Interviewer: The target is a bacterial peptidyl-prolyl cis-trans isomerase: MKVQNENSVVALEYEVKDAATGEVVDSNKGGQPLEFITGKGQIIPGLEKGLEGMEKGESADILVKAADAYGEVNPEAKQTLPIEQFEGVDLKEGMTLYGQGEDGQTVQVTVESFNDKEVNIDFNHPLAGKDLMFNVTVLDTREATPEEAASGQVGGPDEGDSCGTGCGCH

The starting nanobody, numbered sequentially along its chain, is: QVQLVEYGGGSVQAGGYLRLSCVASGSTSGIVSMGWYRQAPGKERELVASIILRDLINYADSVKGRFTISRDNAKNTVYLQMNSLKPEDTAVYYCAALKVDYPPERYWGQGTQVTVSS

Computed backbone of the complex, before any changes:
């Protein structure tokens, strides 16, 4: 069965590198497979498109341009704050800080730079502006069941709670 | 899509006061910053005040102590109280919002004129 653009359940092994530097930025090799359903926005669009038509056991290198990954860097997503608002924080360039948005959601920001007066924070995704090279292996691919397609959950609404014969709950 | 609408602009004498408001509507989930910018004729648009991540505030040096930014999160509304107004505060005042629903986008209102006469 080939990966479809909708309602395929895929189990994926991957390693992703910054295409420009070759630095590994994420990997699930040696760990649990990434499981998702296509057509549900569960993975970045460029990767989902690159997986279309792949079969179980197939491996590929997929180049995903920044626009189809985490977006281009938006310079207007950078903000400046007085350093006094960071009193007690041991600031370092590149560090991650967390705050709350207007609706109470946790928001991750990066300290881009600072001096004795100001801190520049960056709301762009850490991988924004990067072309990404995915090395992938499709470990399994099948049609989603109606329950999976409706719920968006691999195995359906109850699979995450099930500790049946497959998980060793003795 | 976020729409921003400014209210409260107008003409006042120097030393007077105005209160601007900006109402955000549409897909407002994910807004992390709202604030005010201004542009005088022949000048670049400049920051006046912003609220970032709910409670972090930045003011331009030229307005500190005279202007106060505040927010009503329940109404997606940001306010700018402008006291002790000076002729150099004359400008079009724009509301802006930053939304981080990837990719991040900045949205602008249409602007409201503030004129301070001597």
């Amino acid at each position: 069965m080939k990966v479809q653009n909708e309602n395929s359940v895929v189990a994926l092994e991957y390693e992703v590198k910054d295409a420009a530097t070759g630095e590994v930025v994420d990997s699930n090799k040696g760990g649990q497979p990434l499981e998702f359903i296509t057509g549900k926005g569960q993975i970045i669009p460029g990767l989902e498109k690159g997986l279309e038509g792949m079969e179980k056991g197939e491996s590929a290198d997929i180049l995903v341009k920044a626009a189809d990954a985490y977006g281009e860097v938006n310079p207007e997503a950078k903000q400046t704050l007085p350093i006094e608002q960071f009193e007690g924080v041991d600031l370092k360039e590149g560090m991650t800080l967390y705050g709350q948005g207007e609706d109470g959601q946790t928001v991750q920001v990066t300290v881009e730079s600072f001096n004795d007066k100001e801190v520049n924070i960056d709301f762009n995704h850490p991988l924004a502006g990067k072309d990404l090279m995915f090395n992938v292996t499709v470990l399994d691919t099948r049609e989603a069941t109606p329950e999976e397609a409706a719920s968006g959950q691999v195995g359906g609404p109850d699979e995450g709670d099930s500790c049946g014969t497959g998980c060793g709950c003795h | 899509q976020v729409q921003l609408v400014e209210y409260g602009g107008g003409s006042v004498q120097a030393g007077g006061y105005l209160r601007l408001s900006c109402v955000a509507s549409g897909s407002t989930s994910g807004i992390v910053s709202m604030g005010w910018y201004r542009q005088a004729p022949g000048k670049e648009r400049e920051l006046v005040a912003s609220i970032i991540l709910r409670d972090l505030i930045n003011y331009a040096d030229s307005v500190k102590g005279r202007f106060t930014i505040s927010r009503d999160n329940a109404k997606n509304t940001v306010y700018l109280q402008m006291n002790s107004l000076k002729p150099e505060d004359t400008a079009v005042y724009y509301c802006a919002a930053l939304k981080v629903d990837y990719p991040p986008e900045r949205y602008w209102g249409q602007g409201t004129q503030v004129t301070v006469s001597s």

Designer: However plausible they seem, all the structures and binding effects here are computed, not measured.

Interviewer: The first trial is N58R, in CDR2. What happens to binding?

Designer: It likely stays put, so the starting design remains the current lead. Arginine keeps Asn58's hydrogen bond to the target's Thr80 backbone, but leans on Thr80 instead of Pro82. Elsewhere, the binder's Arg106 gains a salt bridge to target Glu76 and its Ser33 loses a hydrogen bond to target Gln79, changes that may cancel.

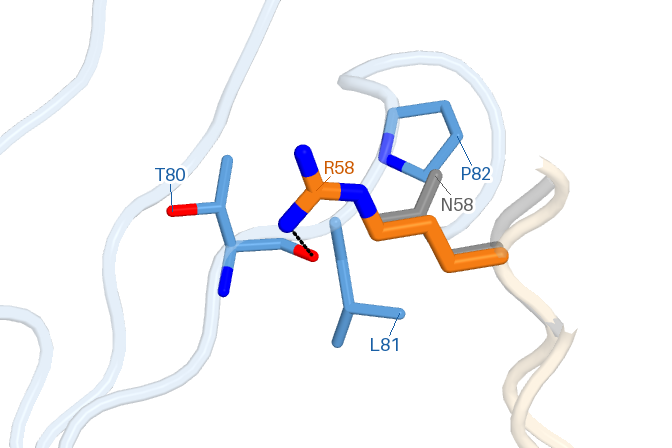
N58R beside target Thr80, Leu81 and Pro82, with the old side chain gray, the new one orange and the target's residues blue. In every panel, a dashed line is a polar contact in that particular model; some don't hold up in repeat predictions, and the text doesn't count them.

Interviewer: Would you tag P104R, in CDR3, as better, worse or a tie?

Designer: Worse, by prediction. Pro104 rests against the target's Ala77 and Asn124, and its backbone hydrogen-bonds to Asn74. The variant has no reliable placement on the target. Proline's compact ring may hold the loop in a shape that flexible arginine cannot maintain.

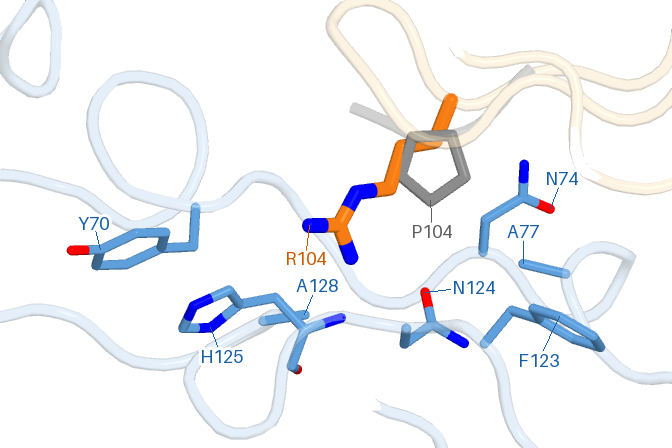
P104R near target Asn74, Ala77 and Asn124.

Interviewer: In what direction, if any, would V32L in CDR1 move binding?

Designer: Sharply downward, in the prediction. Val32 nestles against the target's Val107 and Phe123, and with leucine no convincing complex emerges. Both residues are hydrophobic, so size or shape is probably the problem.

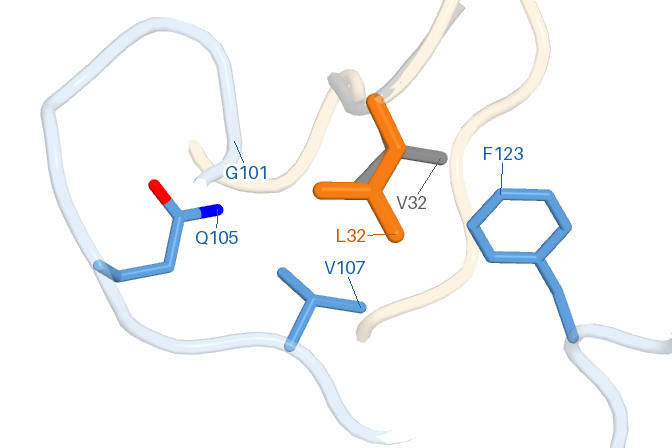
V32L laid onto the earlier design's pose, near target Val107 and Phe123.

Interviewer: Can you tell me how binding shifts with V32D plus R54L in CDR2?

Designer: It is predicted to shift far downward. Aspartate would put a charge against the target's nonpolar Val107 and Phe123, while leucine replaces the arginine lying along target Gln100. The variant's position is uncertain, and either substitution could be responsible.

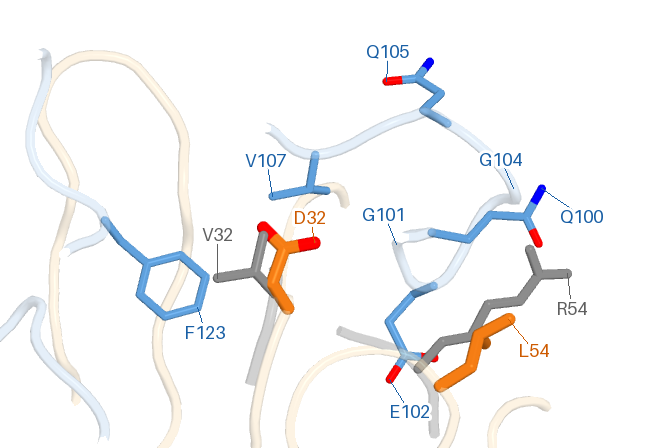
V32D and R54L near target Gln100, Val107 and Phe123.

Interviewer: What's the verdict on V32F?

Designer: Very unfavorable, with much weaker binding expected and again no dependable arrangement. An aromatic ring might seem a good partner for the target's Phe123, but valine's space appears too tight for it.

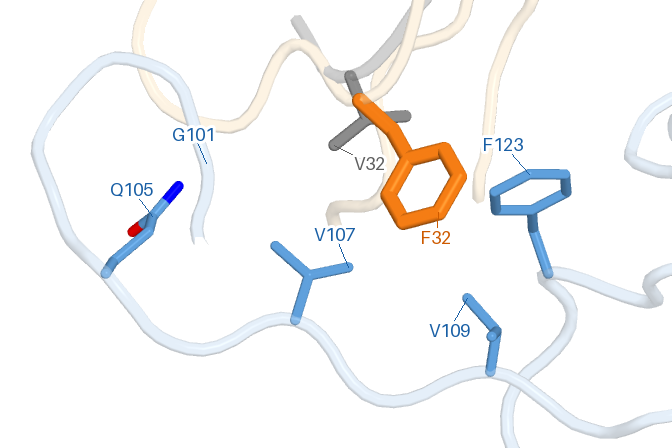
V32F near target Val107, Val109 and Phe123.

Interviewer: How do you rate I57T in CDR2 together with Y102D in CDR3?

Designer: Neutral, most likely, so neither is kept. Thr57 preserves the hydrogen bond to target Gln85, which uses the binder's backbone. Tyr102 lies against the target's His125, whereas aspartate only grazes target Tyr70. A new salt bridge from binder Arg106 to target Glu76 may compensate.

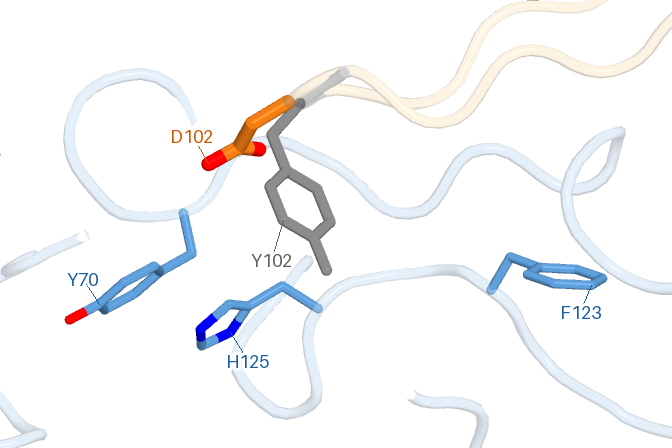
Y102D near target Tyr70 and His125.

Interviewer: What happens with R106M, in CDR3?

Designer: Binding likely goes up, and this becomes the current lead. Methionine stays against the target's Glu76 but gives up arginine's hydrogen bond to that residue's backbone. The binder's Leu53 also loses touch with target Gly99. These contacts don't explain the gain.

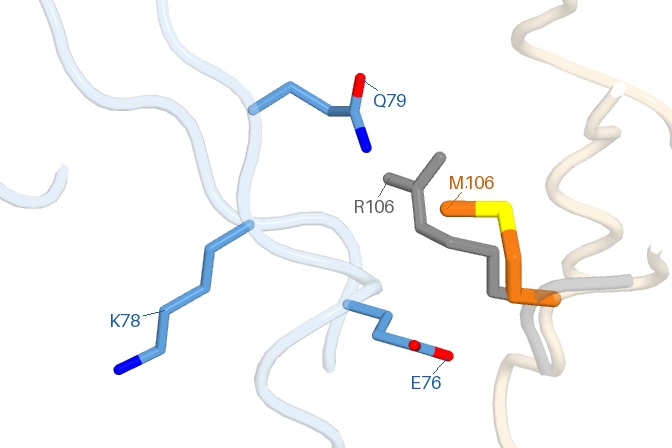
R106M near target Glu76, Lys78 and Gln79.

Interviewer: Is I31T, in CDR1, better, worse or a tie?

Designer: A predicted tie, so Ile31 stays. Threonine also rests on target Glu102 and adds a hydrogen bond between their backbones. The binder's Tyr102 picks up target Ala69 and Tyr70, but its Leu53 loses contact with target Gln100, and its Arg54 loses a backbone hydrogen bond there. It looks like an even trade.

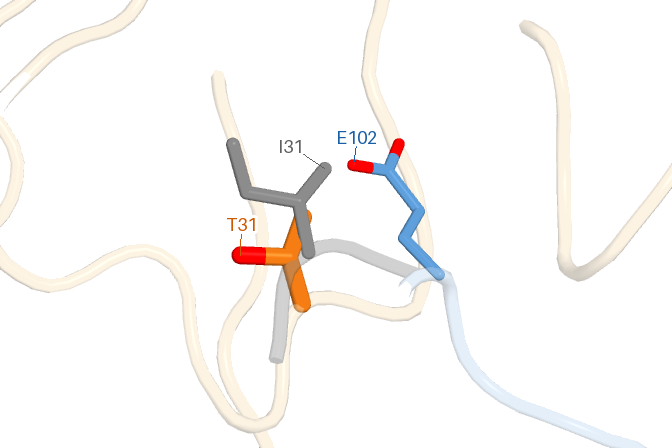
I31T beside target Glu102.

Interviewer: Which way would S50G in CDR2 plus L98G in CDR3 move binding?

Designer: Steeply downward, as modelled, with no trustworthy placement. Ser50 only brushes the target's Gln79, while Leu98 fills the space against Ala77, Gln79 and Phe123. Removing that hydrophobic bulk is the likelier cause, though this pair cannot establish it.

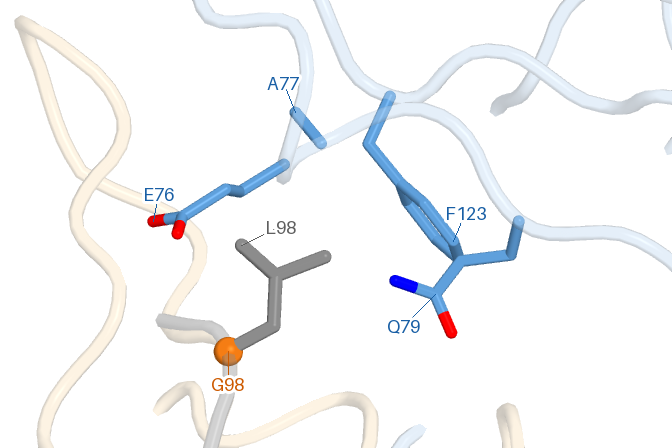
L98G laid onto the earlier design's pose, near target Ala77, Gln79 and Phe123.

Interviewer: How does binding shift with R54N and P104D?

Designer: The prediction shifts it a long way down, and the complex is poorly defined. Arg54 pairs backbones with target Gln100, and Pro104 holds CDR3 against target Asn74, Ala77 and Asn124. Aspartate, like arginine earlier, lacks proline's rigidity, but asparagine may share the blame.

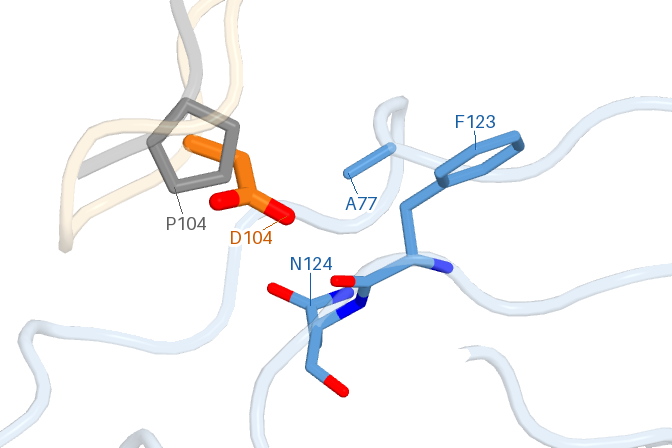
P104D near target Ala77, Phe123 and Asn124.

Interviewer: And the verdict on V32I?

Designer: Unfavorable: weaker predicted binding, though milder than with leucine or phenylalanine. Isoleucine keeps the target's Phe123 but loses Val107, and binder Met34 parts from target Glu102. Sharing valine's branching near the backbone may soften the damage, yet even one extra carbon seems too much.

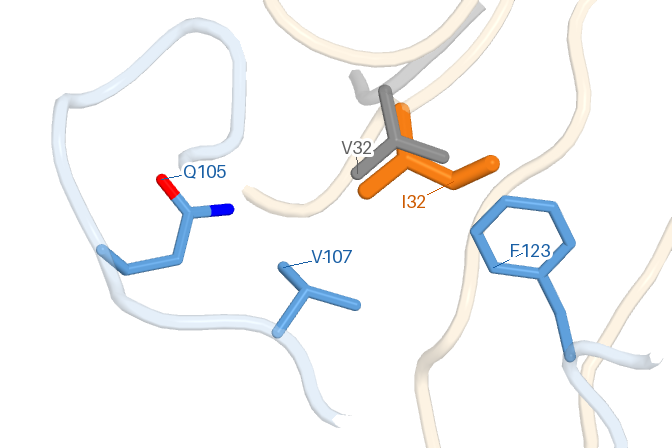
V32I near target Gln105, Val107 and Phe123.

Interviewer: How would you rate L53I, in CDR2?

Designer: Harmful, most likely. Leu53 spans the target's Gln100, Val107 and Phe123, and isoleucine misses Val107. The backbone hydrogen bond from binder Arg54 to target Gln100 goes too, as does binder Met34's contact with target Glu102. The two residues are isomers, so shape presumably matters.

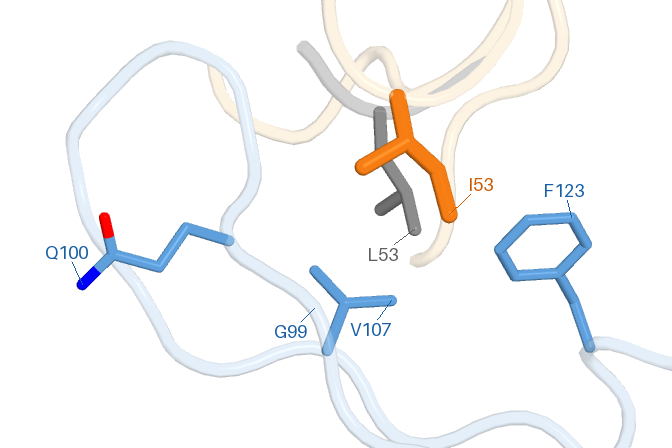
L53I near target Gln100, Val107 and Phe123.

Interviewer: What happens when L53T is combined with R54L?

Designer: Binding likely falls a great deal, and no credible complex forms. Threonine is shorter and more polar than leucine, probably a poor match for target Val107 and Phe123. The accompanying substitution disturbs the binder's link to target Gln100, so the effects cannot be separated.

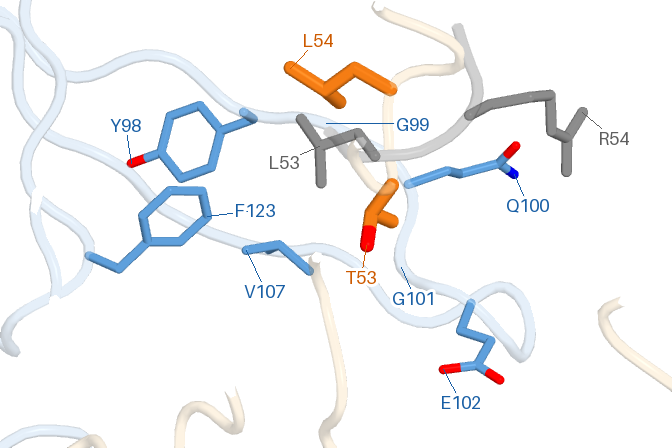
L53T and R54L near target Gln100, Val107 and Phe123.

Interviewer: Better, worse or a tie for I52F with R54E, both in CDR2?

Designer: Much worse, by prediction. Phe52 keeps isoleucine's partners on the target, Gln79, Leu81 and Phe123. Glu54, however, loses the backbone hydrogen bond and only skims target Gln100, Gly101 and Glu102. The binder's Leu53 slips off Gln100, and its Met34 and Arg71 stop resting on Glu102. Repulsion between the glutamates is plausible, but the bulkier ring could also displace the loop.

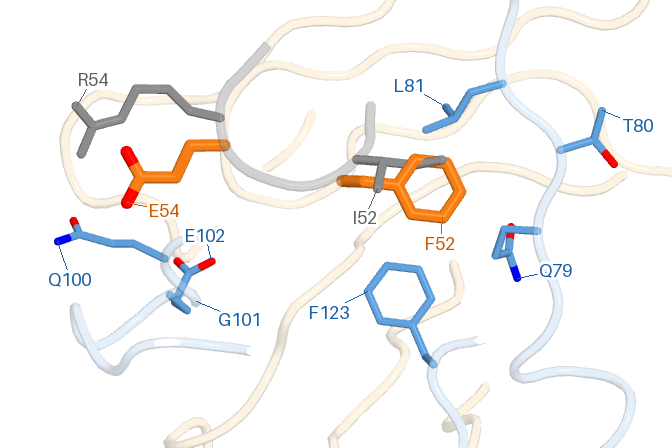
I52F and R54E near target Gln79, Leu81, Gln100, Glu102 and Phe123.

Interviewer: In what direction would R54K plus L98M move binding?

Designer: Upward, as computed, and both join R106M in the current lead. Lysine retains the positive charge and the backbone hydrogen bond to target Gln100. Methionine keeps leucine's contacts with target Ala77, Gln79 and Phe123. In CDR3, Tyr102 gains target Tyr70, Pro103 gains Asn74 and Pro104 gains Phe123, while Val100 leaves Phe123 and Met106 leaves Glu76. The loop may be seated better, but neither substitution can claim the credit alone.

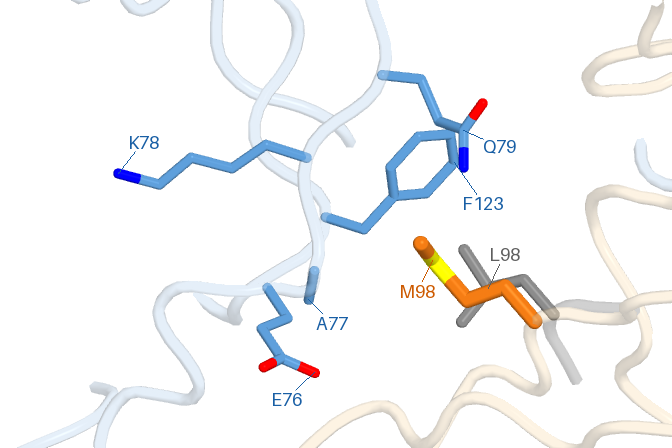
L98M near target Ala77, Gln79 and Phe123.

Interviewer: How does binding shift with L53F and N58R?

Designer: It is expected to shift downward. Phe53 keeps the target's Val107 and Phe123 but trades Gln100 for Gly99, and binder Lys54 loses its backbone hydrogen bond to Gln100. Arg58 forms a salt bridge with target Glu118, giving up the Thr80 hydrogen bond and the Pro82 contact. Gains by binder Ile31, Ser33 and Val100 don't make up for this. Since N58R alone is roughly neutral in the starting design, phenylalanine is the likelier cause.

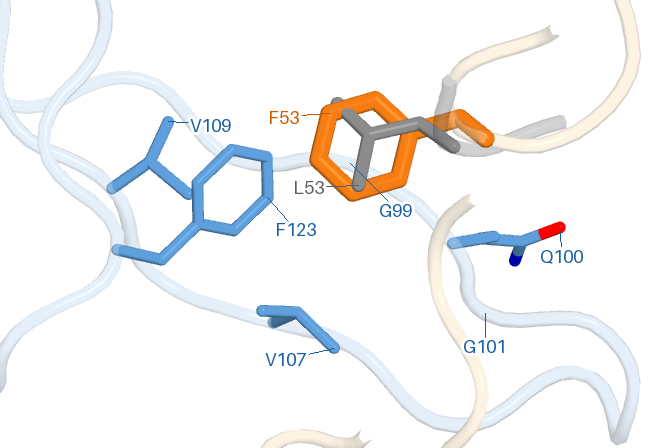
L53F near target Gly99, Gln100, Val107 and Phe123.

Interviewer: What's the verdict on Y102I?

Designer: Unfavorable, with weaker binding predicted. Tyrosine bridges the target's Tyr70 and His125, isoleucine reaches only Tyr70, and binder Pro103 loses target Asn74. The ring seems useful in the current lead, although the earlier tie involving Y102D suggests its value depends on context.

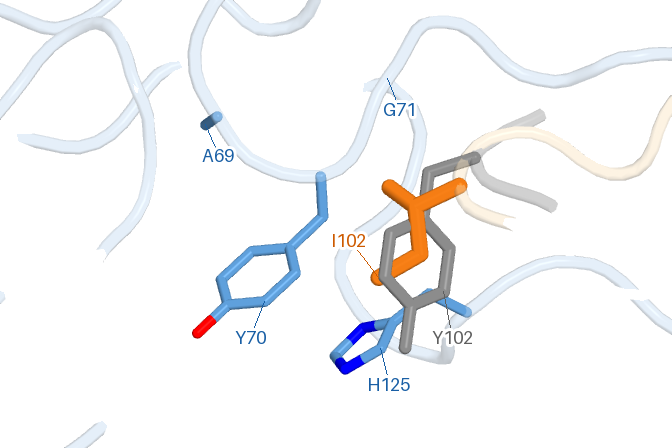
Y102I near target Tyr70 and His125.

Interviewer: How do you rate D101G, in CDR3?

Designer: Beneficial, most likely, and it enters the current lead. Neither residue touches the target consistently, so contacts offer no explanation. Glycine might ease the loop's turn, or shedding a negative charge might help near an acidic target.

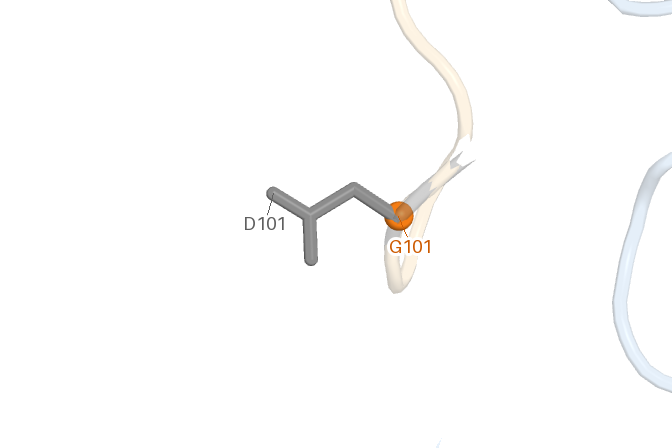
D101G, with no target residue close enough to be drawn.

Interviewer: Which design comes out best overall?

Designer: The one carrying R54K, L98M, D101G and R106M. It is predicted to bind far better than the start, with moderate confidence in the modelled interface. Its sequence is: QVQLVEYGGGSVQAGGYLRLSCVASGSTSGIVSMGWYRQAPGKERELVASIILKDLINYADSVKGRFTISRDNAKNTVYLQMNSLKPEDTAVYYCAAMKVGYPPEMYWGQGTQVTVSS

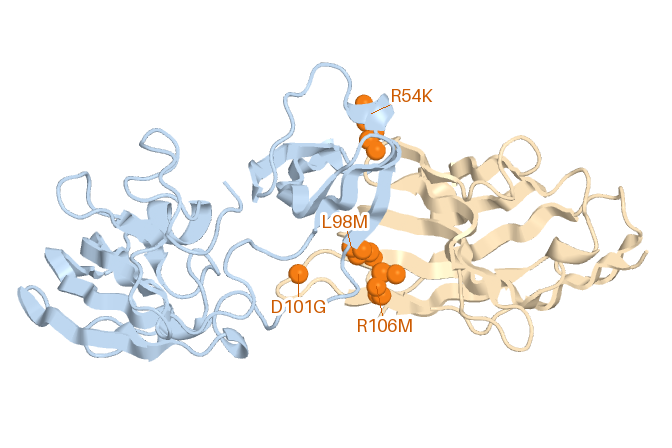
The whole final complex, with the target pale blue, the binder pale orange and side chains that differ from the start as orange spheres.

Interviewer: What does this target want from a binder?

Designer: The predictions favor closely fitted hydrophobic side chains around the target's Phe123. On the binder, that means valine at 32 and leucine at 53, both also reaching target Val107, with isoleucine at 52 and methionine or leucine at 98 against target Gln79.

Around that core, they favor lysine or arginine at binder position 54, its backbone paired with target Gln100, though that position only ever changes alongside another. In CDR3 they favor glycine at 101, tyrosine at 102, proline at 104 and methionine at 106. Binder positions 31, 57 and 58 look more tolerant. Binder Leu56 against target Leu81 and Gln85, and the salt bridge from framework Arg71 to target Glu102, are part of the interface but untested.

The predictions argue against enlarging Val32, reshaping Leu53 or replacing Pro104 and, less conclusively, against stripping the side chain from 98 or the positive charge from 54. An added salt bridge or hydrogen bond is no assurance of better predicted binding.